An arginine on a helix of the bacterial heme-degrading monooxygenase HmoA is the most distinctive residue of this binding site. Its long hydrocarbon stem offers a surface to pack against and its charged tip offers a salt bridge, and the starting 65-residue minibinder meets it in both ways.

Target sequence: MIHIWATVEIGDLEKFVGVFATAGARARRQHGSRSSRVFAVPGDPSQVRVLFEWDSREAFEGFLNDPEVRATMQSSGTVGRPDFLFLDALADLPG

Starting binder sequence: MTDNEYFDRLDRIIEEAGIEDPEKRRRKLMTLNMMEAEKYIKSGGNFSDEQKEEFLKEAKKFLEQ

All structures here are computed, and each outcome reflects a prediction about the interface, not a measured affinity.

That arginine is target Arg26. From the binder's first helix, Phe7 and Leu10 rest against it and Asp11 pairs with its charge. The binder's second helix lays Glu36, Ala37, Tyr40 and Ile41 along the target from Glu14 to Thr22, and also reaches another helical stretch at target Glu68 and Ser75. Each candidate is made from the best design so far and compared with it.

The first candidate changes binder Phe7 to Leu and Glu36 to Asp, and predicted binding is much weaker. Phe7 had covered target Ala25, Arg26 and Arg29, while Glu36 lay against target Thr22. Both replacements are smaller and may give up packing, but the binder cannot be placed reliably, and this pair alone does not show which is responsible.

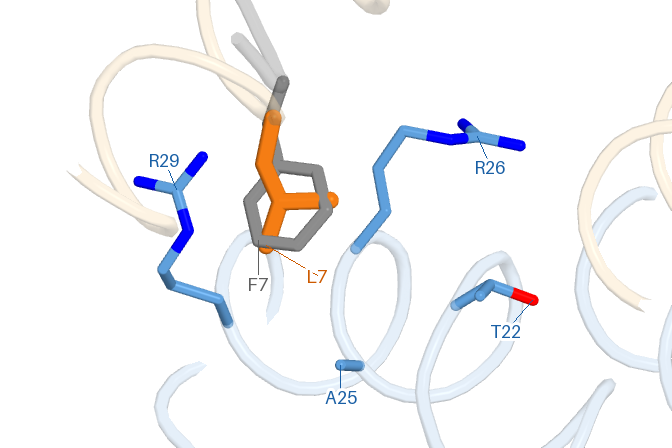
Binder Phe7 to Leu beside target Thr22, Ala25, Arg26 and Arg29, with the old side chain gray, the new one orange and target residues blue. Dashes in these pictures mark polar contacts in a single prediction; the text goes by what most predictions agree on, which may be fewer bonds.

Changing binder Arg25 to Gln leaves predicted binding about the same. This second-helix arginine forms a salt bridge with target Glu68, whereas glutamine finds no lasting partner. The bridge seems to add little, as often happens when water competes for both charges. Arg25 stays.

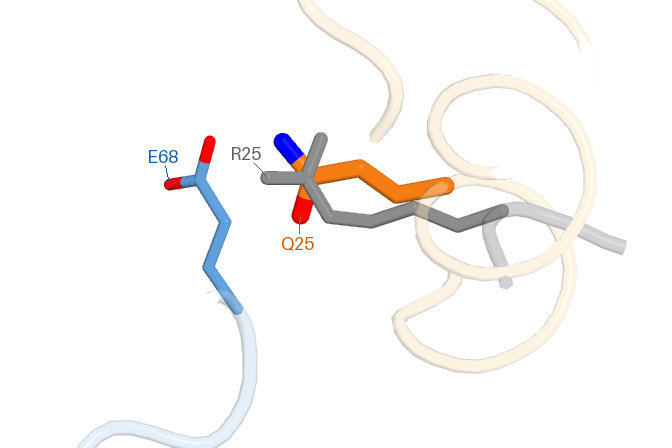
Binder Arg25 to Gln, shown with target Glu68.

With binder Ala37 changed to His, the candidate scores far below the starting design. Alanine's methyl group sits against target Gly18 and Val19, and with histidine no dependable binding arrangement emerges. Because glycine has no side chain, a neighboring helix can approach it closely, which probably leaves no room for a ring.

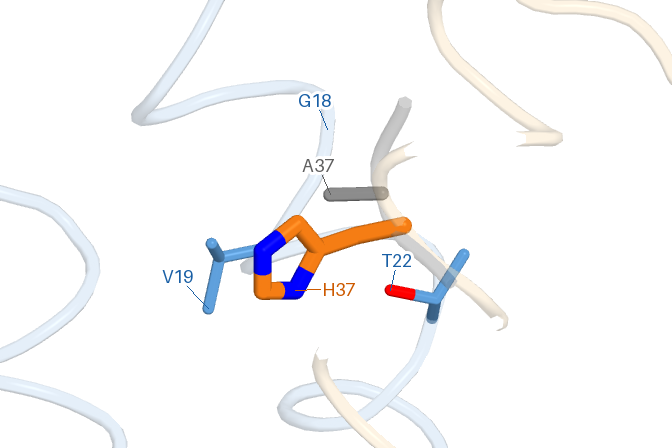
Binder Ala37 to His opposite target Gly18, Val19 and Thr22.

Combining binder Ala37 to Met with Ile41 to Lys gives a predicted loss. The original residues flank target Gly18, with Ala37 also touching target Val19 and Ile41 touching target Glu14. Lysine might seem a good partner for that glutamate, but the modelled complex is too uncertain to show any pairing. Crowding at position 37 or lost nonpolar packing at 41 could each contribute.

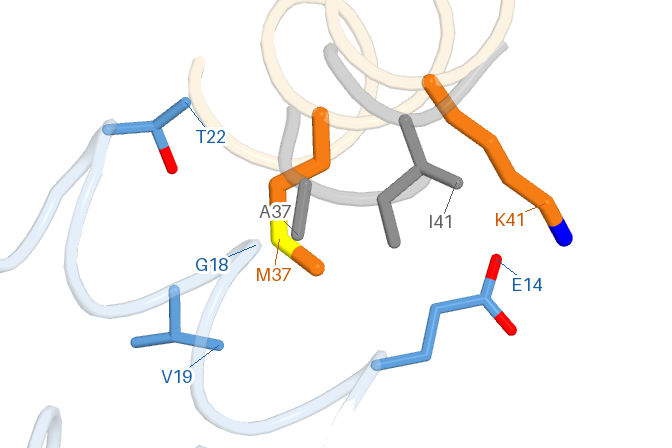
Binder Ala37 to Met and Ile41 to Lys, with target Glu14, Gly18, Val19 and Thr22.

Next the binder's own Arg26, on its second helix, changes to His, and predicted binding is stronger. The arginine had no persistent contact with the target, and histidine only grazes target Ala71. So faint a contact does not explain the gain. His26 is carried forward in the new best design so far.

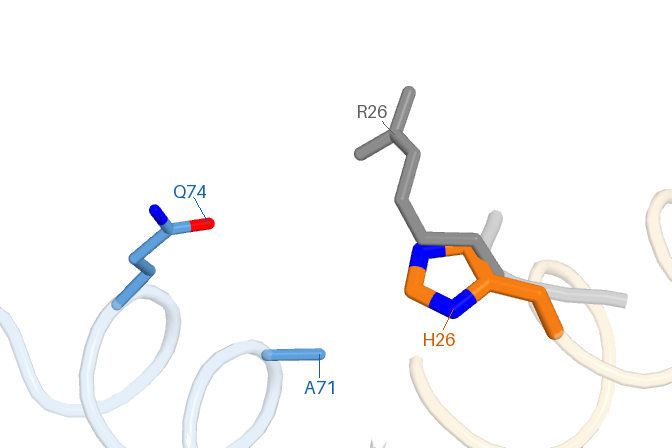
Binder Arg26 to His near target Ala71 and Gln74.

A candidate with binder Pro22 to Lys and Ile41 to Ala scores below that design. Neither proline nor lysine at position 22 engages the target. At position 41, alanine keeps the contact with target Glu14 but no longer reaches target Gly18. Lost packing is a plausible cause, although replacing a proline can also affect the binder's own backbone.

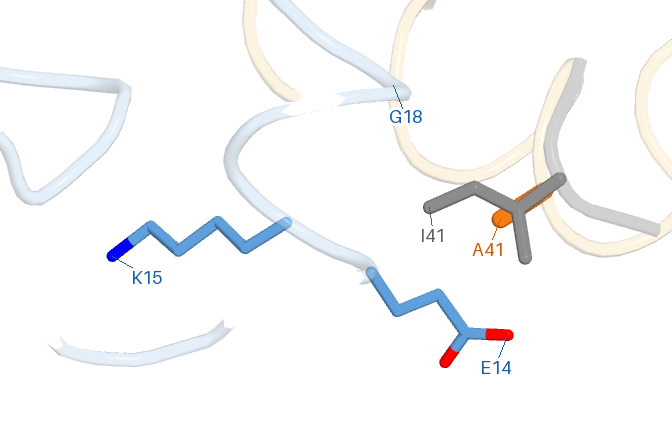
Binder Ile41 to Ala beside target Glu14, Lys15 and Gly18.

Binder Phe7 to Leu, now made alone, brings a large predicted loss. Leucine still meets target Arg26 and Arg29 but misses target Ala25. Binder Asn4 also lets go of target Arg29, and binder Met34 of target Lys15, and a new hydrogen bond from binder Asn33 to target Arg26 does not compensate. Being hydrophobic is apparently not enough here: a broad, flat ring may span the alanine and arginine stems better than a branched chain.

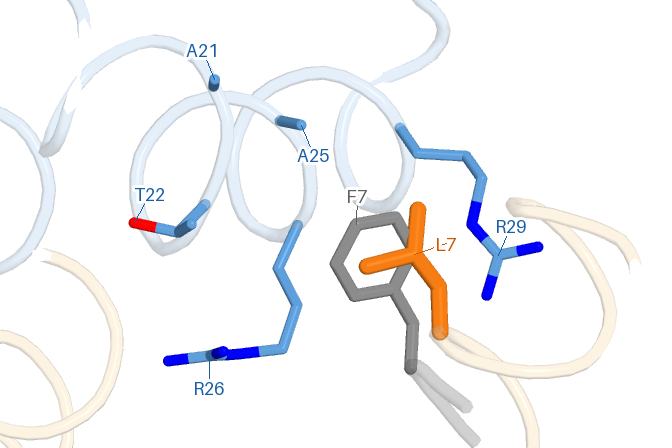
Binder Phe7 to Leu among target Ala21, Thr22, Ala25, Arg26 and Arg29.

Predicted binding is weaker when binder Asp8 changes to Ser and Leu29 to Arg. On the first helix, Asp8 had formed a salt bridge with target Arg29, which serine merely brushes. On the second, the new arginine turns leucine's light contact with target Glu68 into packing and a salt bridge, but brings positive charge close to target Arg26. Binder Asn4 and Leu10 lose their contacts with the target arginines, though binder Asn33 gains a hydrogen bond to target Ser75. The lost bridge, the repulsion or both may outweigh what is added.

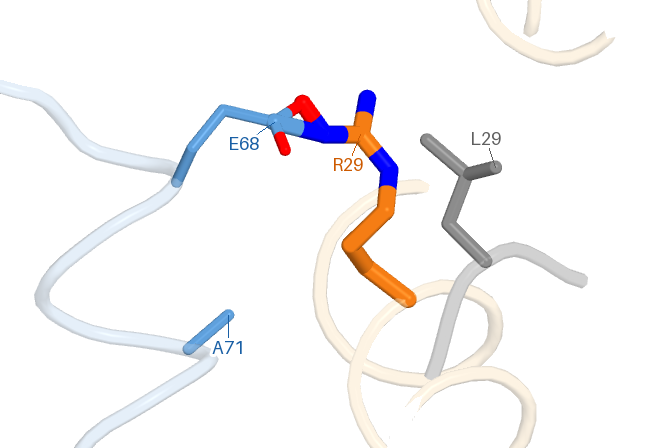
Binder Leu29 to Arg, shown with target Glu68 and Ala71.

Binder Ala37 to Gln scores below the best design so far. Glutamine retains target Val19 but loses Gly18, and binder Met34 slips off target Lys15. Histidine, methionine in a pair, and now glutamine have all accompanied predicted losses here, which suggests that the helices need a small residue to sit close together.

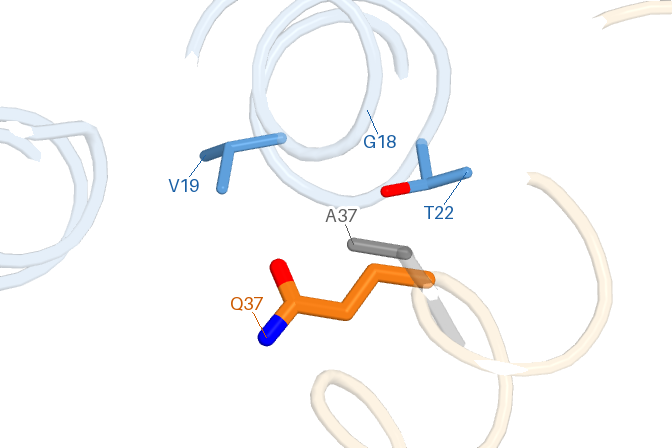
Binder Ala37 to Gln facing target Gly18, Val19 and Thr22.

Changing binder Met30 to Trp weakens predicted binding. From the second helix, methionine lies against target Ala71 and Ser75. Tryptophan meets target Gln74 and Ser75 instead, and the contact between binder Met34 and target Lys15 disappears. The rigid double ring may be too bulky to settle beside Ala71 without shifting its neighbors.

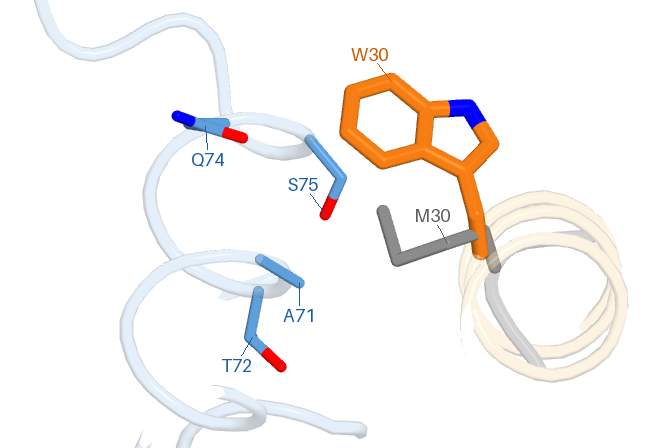
Binder Met30 to Trp alongside target Ala71, Thr72, Gln74 and Ser75.

Binder Glu36 to Val together with Tyr40 to Phe produces a predicted loss. Both positions still touch target Thr22, and the ring still covers target Ala21. Farther away, target Arg29 gains a salt bridge with binder Asp11 and loses packing with binder Asn4. These contacts offer no clear explanation. Both substitutions remove polar groups, but their effects cannot be separated.

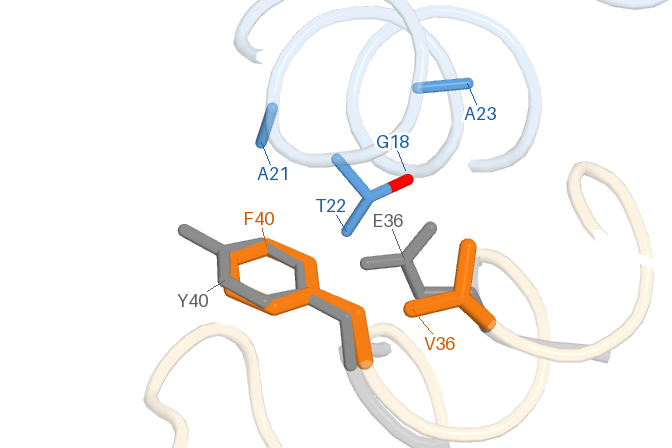
Binder Glu36 to Val and Tyr40 to Phe, with target Gly18, Ala21, Thr22 and Ala23.

Changing binder Met34 to Glu yields a predicted gain. Methionine had rested against target Lys15 and Ser75, and glutamate, of similar reach, now forms a salt bridge with the lysine. Target Ser75 also gains hydrogen bonds with binder Asn33 and, through backbone, binder Met30, although binder Asn4 loses its hold on target Arg29. Matching the lysine's charge seems to seat the second helix better. Glu34 joins His26 in the best design so far.

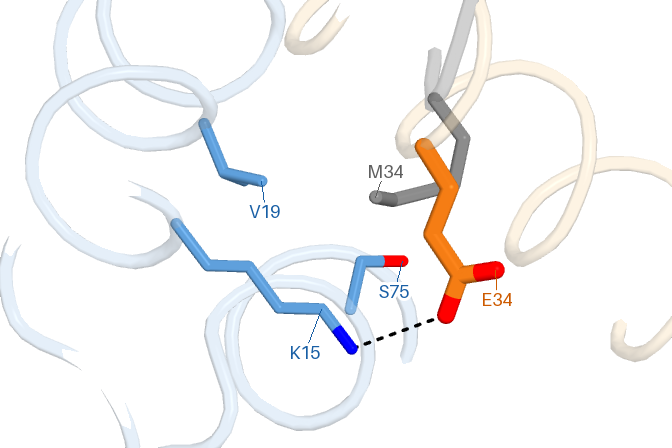
Binder Met34 to Glu near target Lys15, Val19 and Ser75.

With binder Leu10 changed to Phe, predicted binding is much weaker. Either side chain leans on target Arg26, and binder Asn4 even recovers its hydrogen bond and packing with target Arg29, so the contacts do not account for the result. The larger ring might fit poorly beside the arginine or within the binder itself.

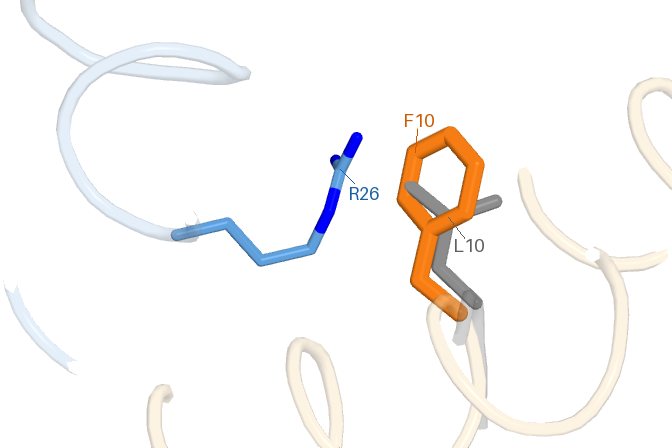
Binder Leu10 to Phe next to target Arg26.

Binder Phe7 to Arg scores far below the best design so far. Where the ring had pressed against target Ala25, Arg26 and Arg29, arginine only skims those residues and Ala21. Binder Asn4 and Asp11 add some packing, but the substitution removes a broad nonpolar face and puts a positive charge beside two others, both likely costs.

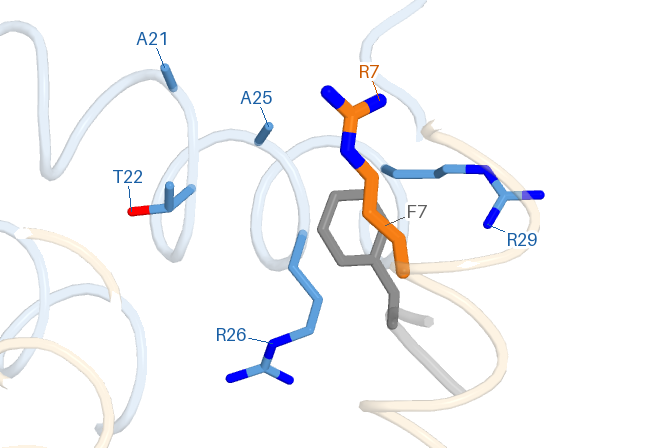
Binder Phe7 to Arg among target Ala21, Thr22, Ala25, Arg26 and Arg29.

Changing binder Glu34 to Phe causes a large predicted loss. The ring touches target Lys15 and Ser75, as methionine once did, but cannot keep the salt bridge. Binder Leu29 also parts from target Glu68, and binder Met30 loses its packing with target Ala71 and its backbone hydrogen bond to Ser75. Across the three residues seen at position 34, complementary charge appears to matter more than nonpolar area.

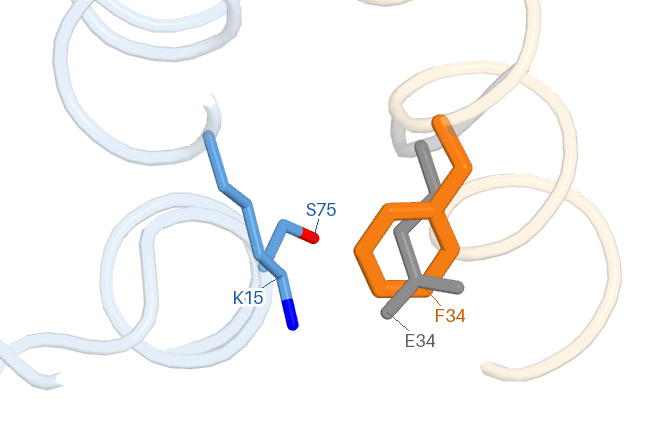
Binder Glu34 to Phe, shown with target Lys15 and Ser75.

Binder Phe7 to Glu makes predicted binding much weaker. Glutamate forms a salt bridge with target Arg29 and still touches target Arg26, but leaves Ala25. Meanwhile binder Asp8 and Asp11 lose their bridges to those arginines and binder Leu10 loses its packing, despite a new bridge from binder Glu36 to target Arg26. The added acid probably competes for partners that are already served. Nonpolar, positive and negative replacements have now all fallen well short of the ring.

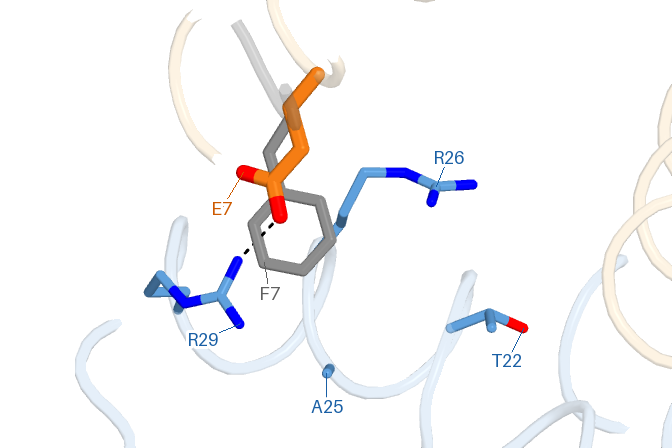
Binder Phe7 to Glu beside target Thr22, Ala25, Arg26 and Arg29.

A candidate changing binder Tyr40 to Asn scores far below the best design so far. Tyrosine spans target Ala21 and Thr22, while the shorter asparagine reaches only Thr22, and binder Asn33 loses its contacts with target Ser75. These small target side chains likely form a shallow surface that takes a large residue to cover.

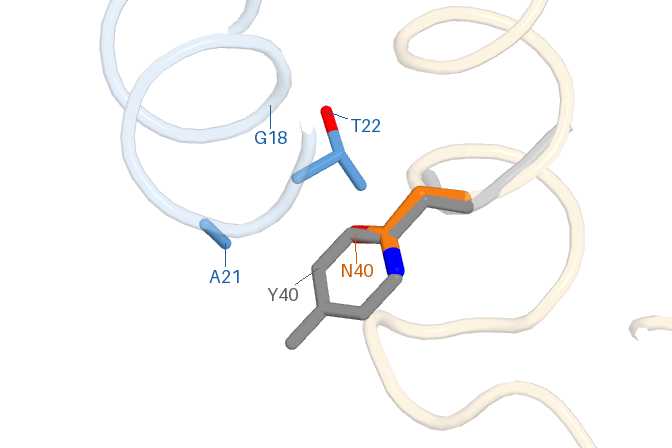
Binder Tyr40 to Asn opposite target Gly18, Ala21 and Thr22.

Pairing binder Asn4 to Tyr with Met30 to Ile strengthens predicted binding. Asn4 had only a glancing contact with target Arg29, whereas tyrosine lies against it and makes a backbone hydrogen bond, while binder Phe7 gives up its contact with that arginine. Isoleucine preserves methionine's packing with target Ala71 and Gln74 and its backbone hydrogen bond to Ser75. Binder Asp11 and Glu34 add packing against target Arg26 and Ser75, respectively. The contacts change more at position 4, but neither substitution is tested alone, so the gain belongs to the pair, and both are kept.

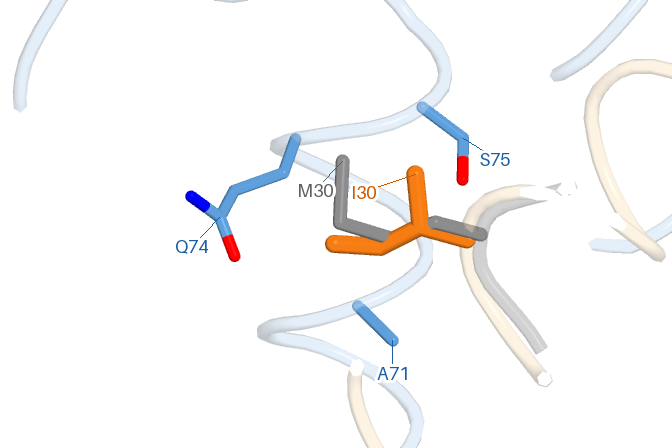
Binder Met30 to Ile alongside target Ala71, Gln74 and Ser75.

This candidate is the best overall. It carries Asn4 to Tyr, Arg26 to His, Met30 to Ile and Met34 to Glu, scores far above the starting design and has a confidently modelled interface.

Final binder sequence: MTDYEYFDRLDRIIEEAGIEDPEKRHRKLITLNEMEAEKYIKSGGNFSDEQKEEFLKEAKKFLEQ

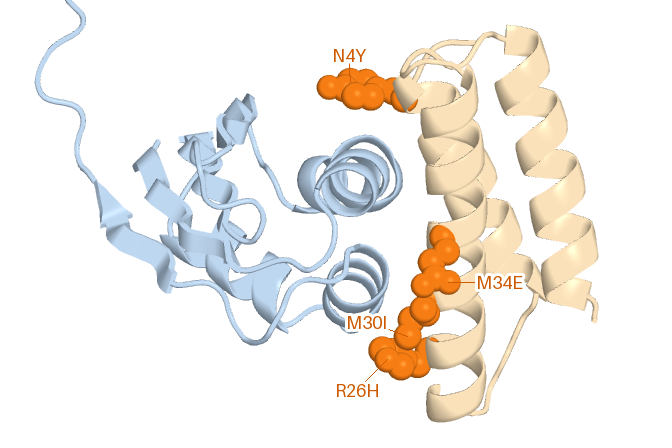
The whole final complex, with the target pale blue, the binder pale orange and the side chains that differ from the start as orange spheres.

Against this target, the predictions favor a first helix that surrounds target Arg26 and Arg29 with both packing and negative charge. That means an aromatic ring at binder position 7, covering target Ala25 and Arg26, leucine at position 10, and aspartates at 8 and 11 to pair with the arginines. Tyrosine at position 4, favored in combination with isoleucine at 30, adds a flat surface against target Arg29.

On the second helix, they favor a very small residue at binder position 37 opposite target Gly18, tyrosine at 40 over target Ala21 and Thr22, and an acid at 34 for target Lys15. Isoleucine at 41 also appears useful, though it is only varied in pairs. A medium-sized nonpolar residue suits position 30, and histidine suits position 26, where in the final model it rests against target Arg70 and Ala71 and hydrogen bonds to Gln74.

The predictions argue against replacing binder Phe7, shortening Tyr40, enlarging Ala37, or putting bulky rings at positions 10, 30 and 34, and probably against adding positive charge near the target arginines. They favor a new salt bridge where it serves an unpaired target charge and leaves the existing bridges and nearby packing in place.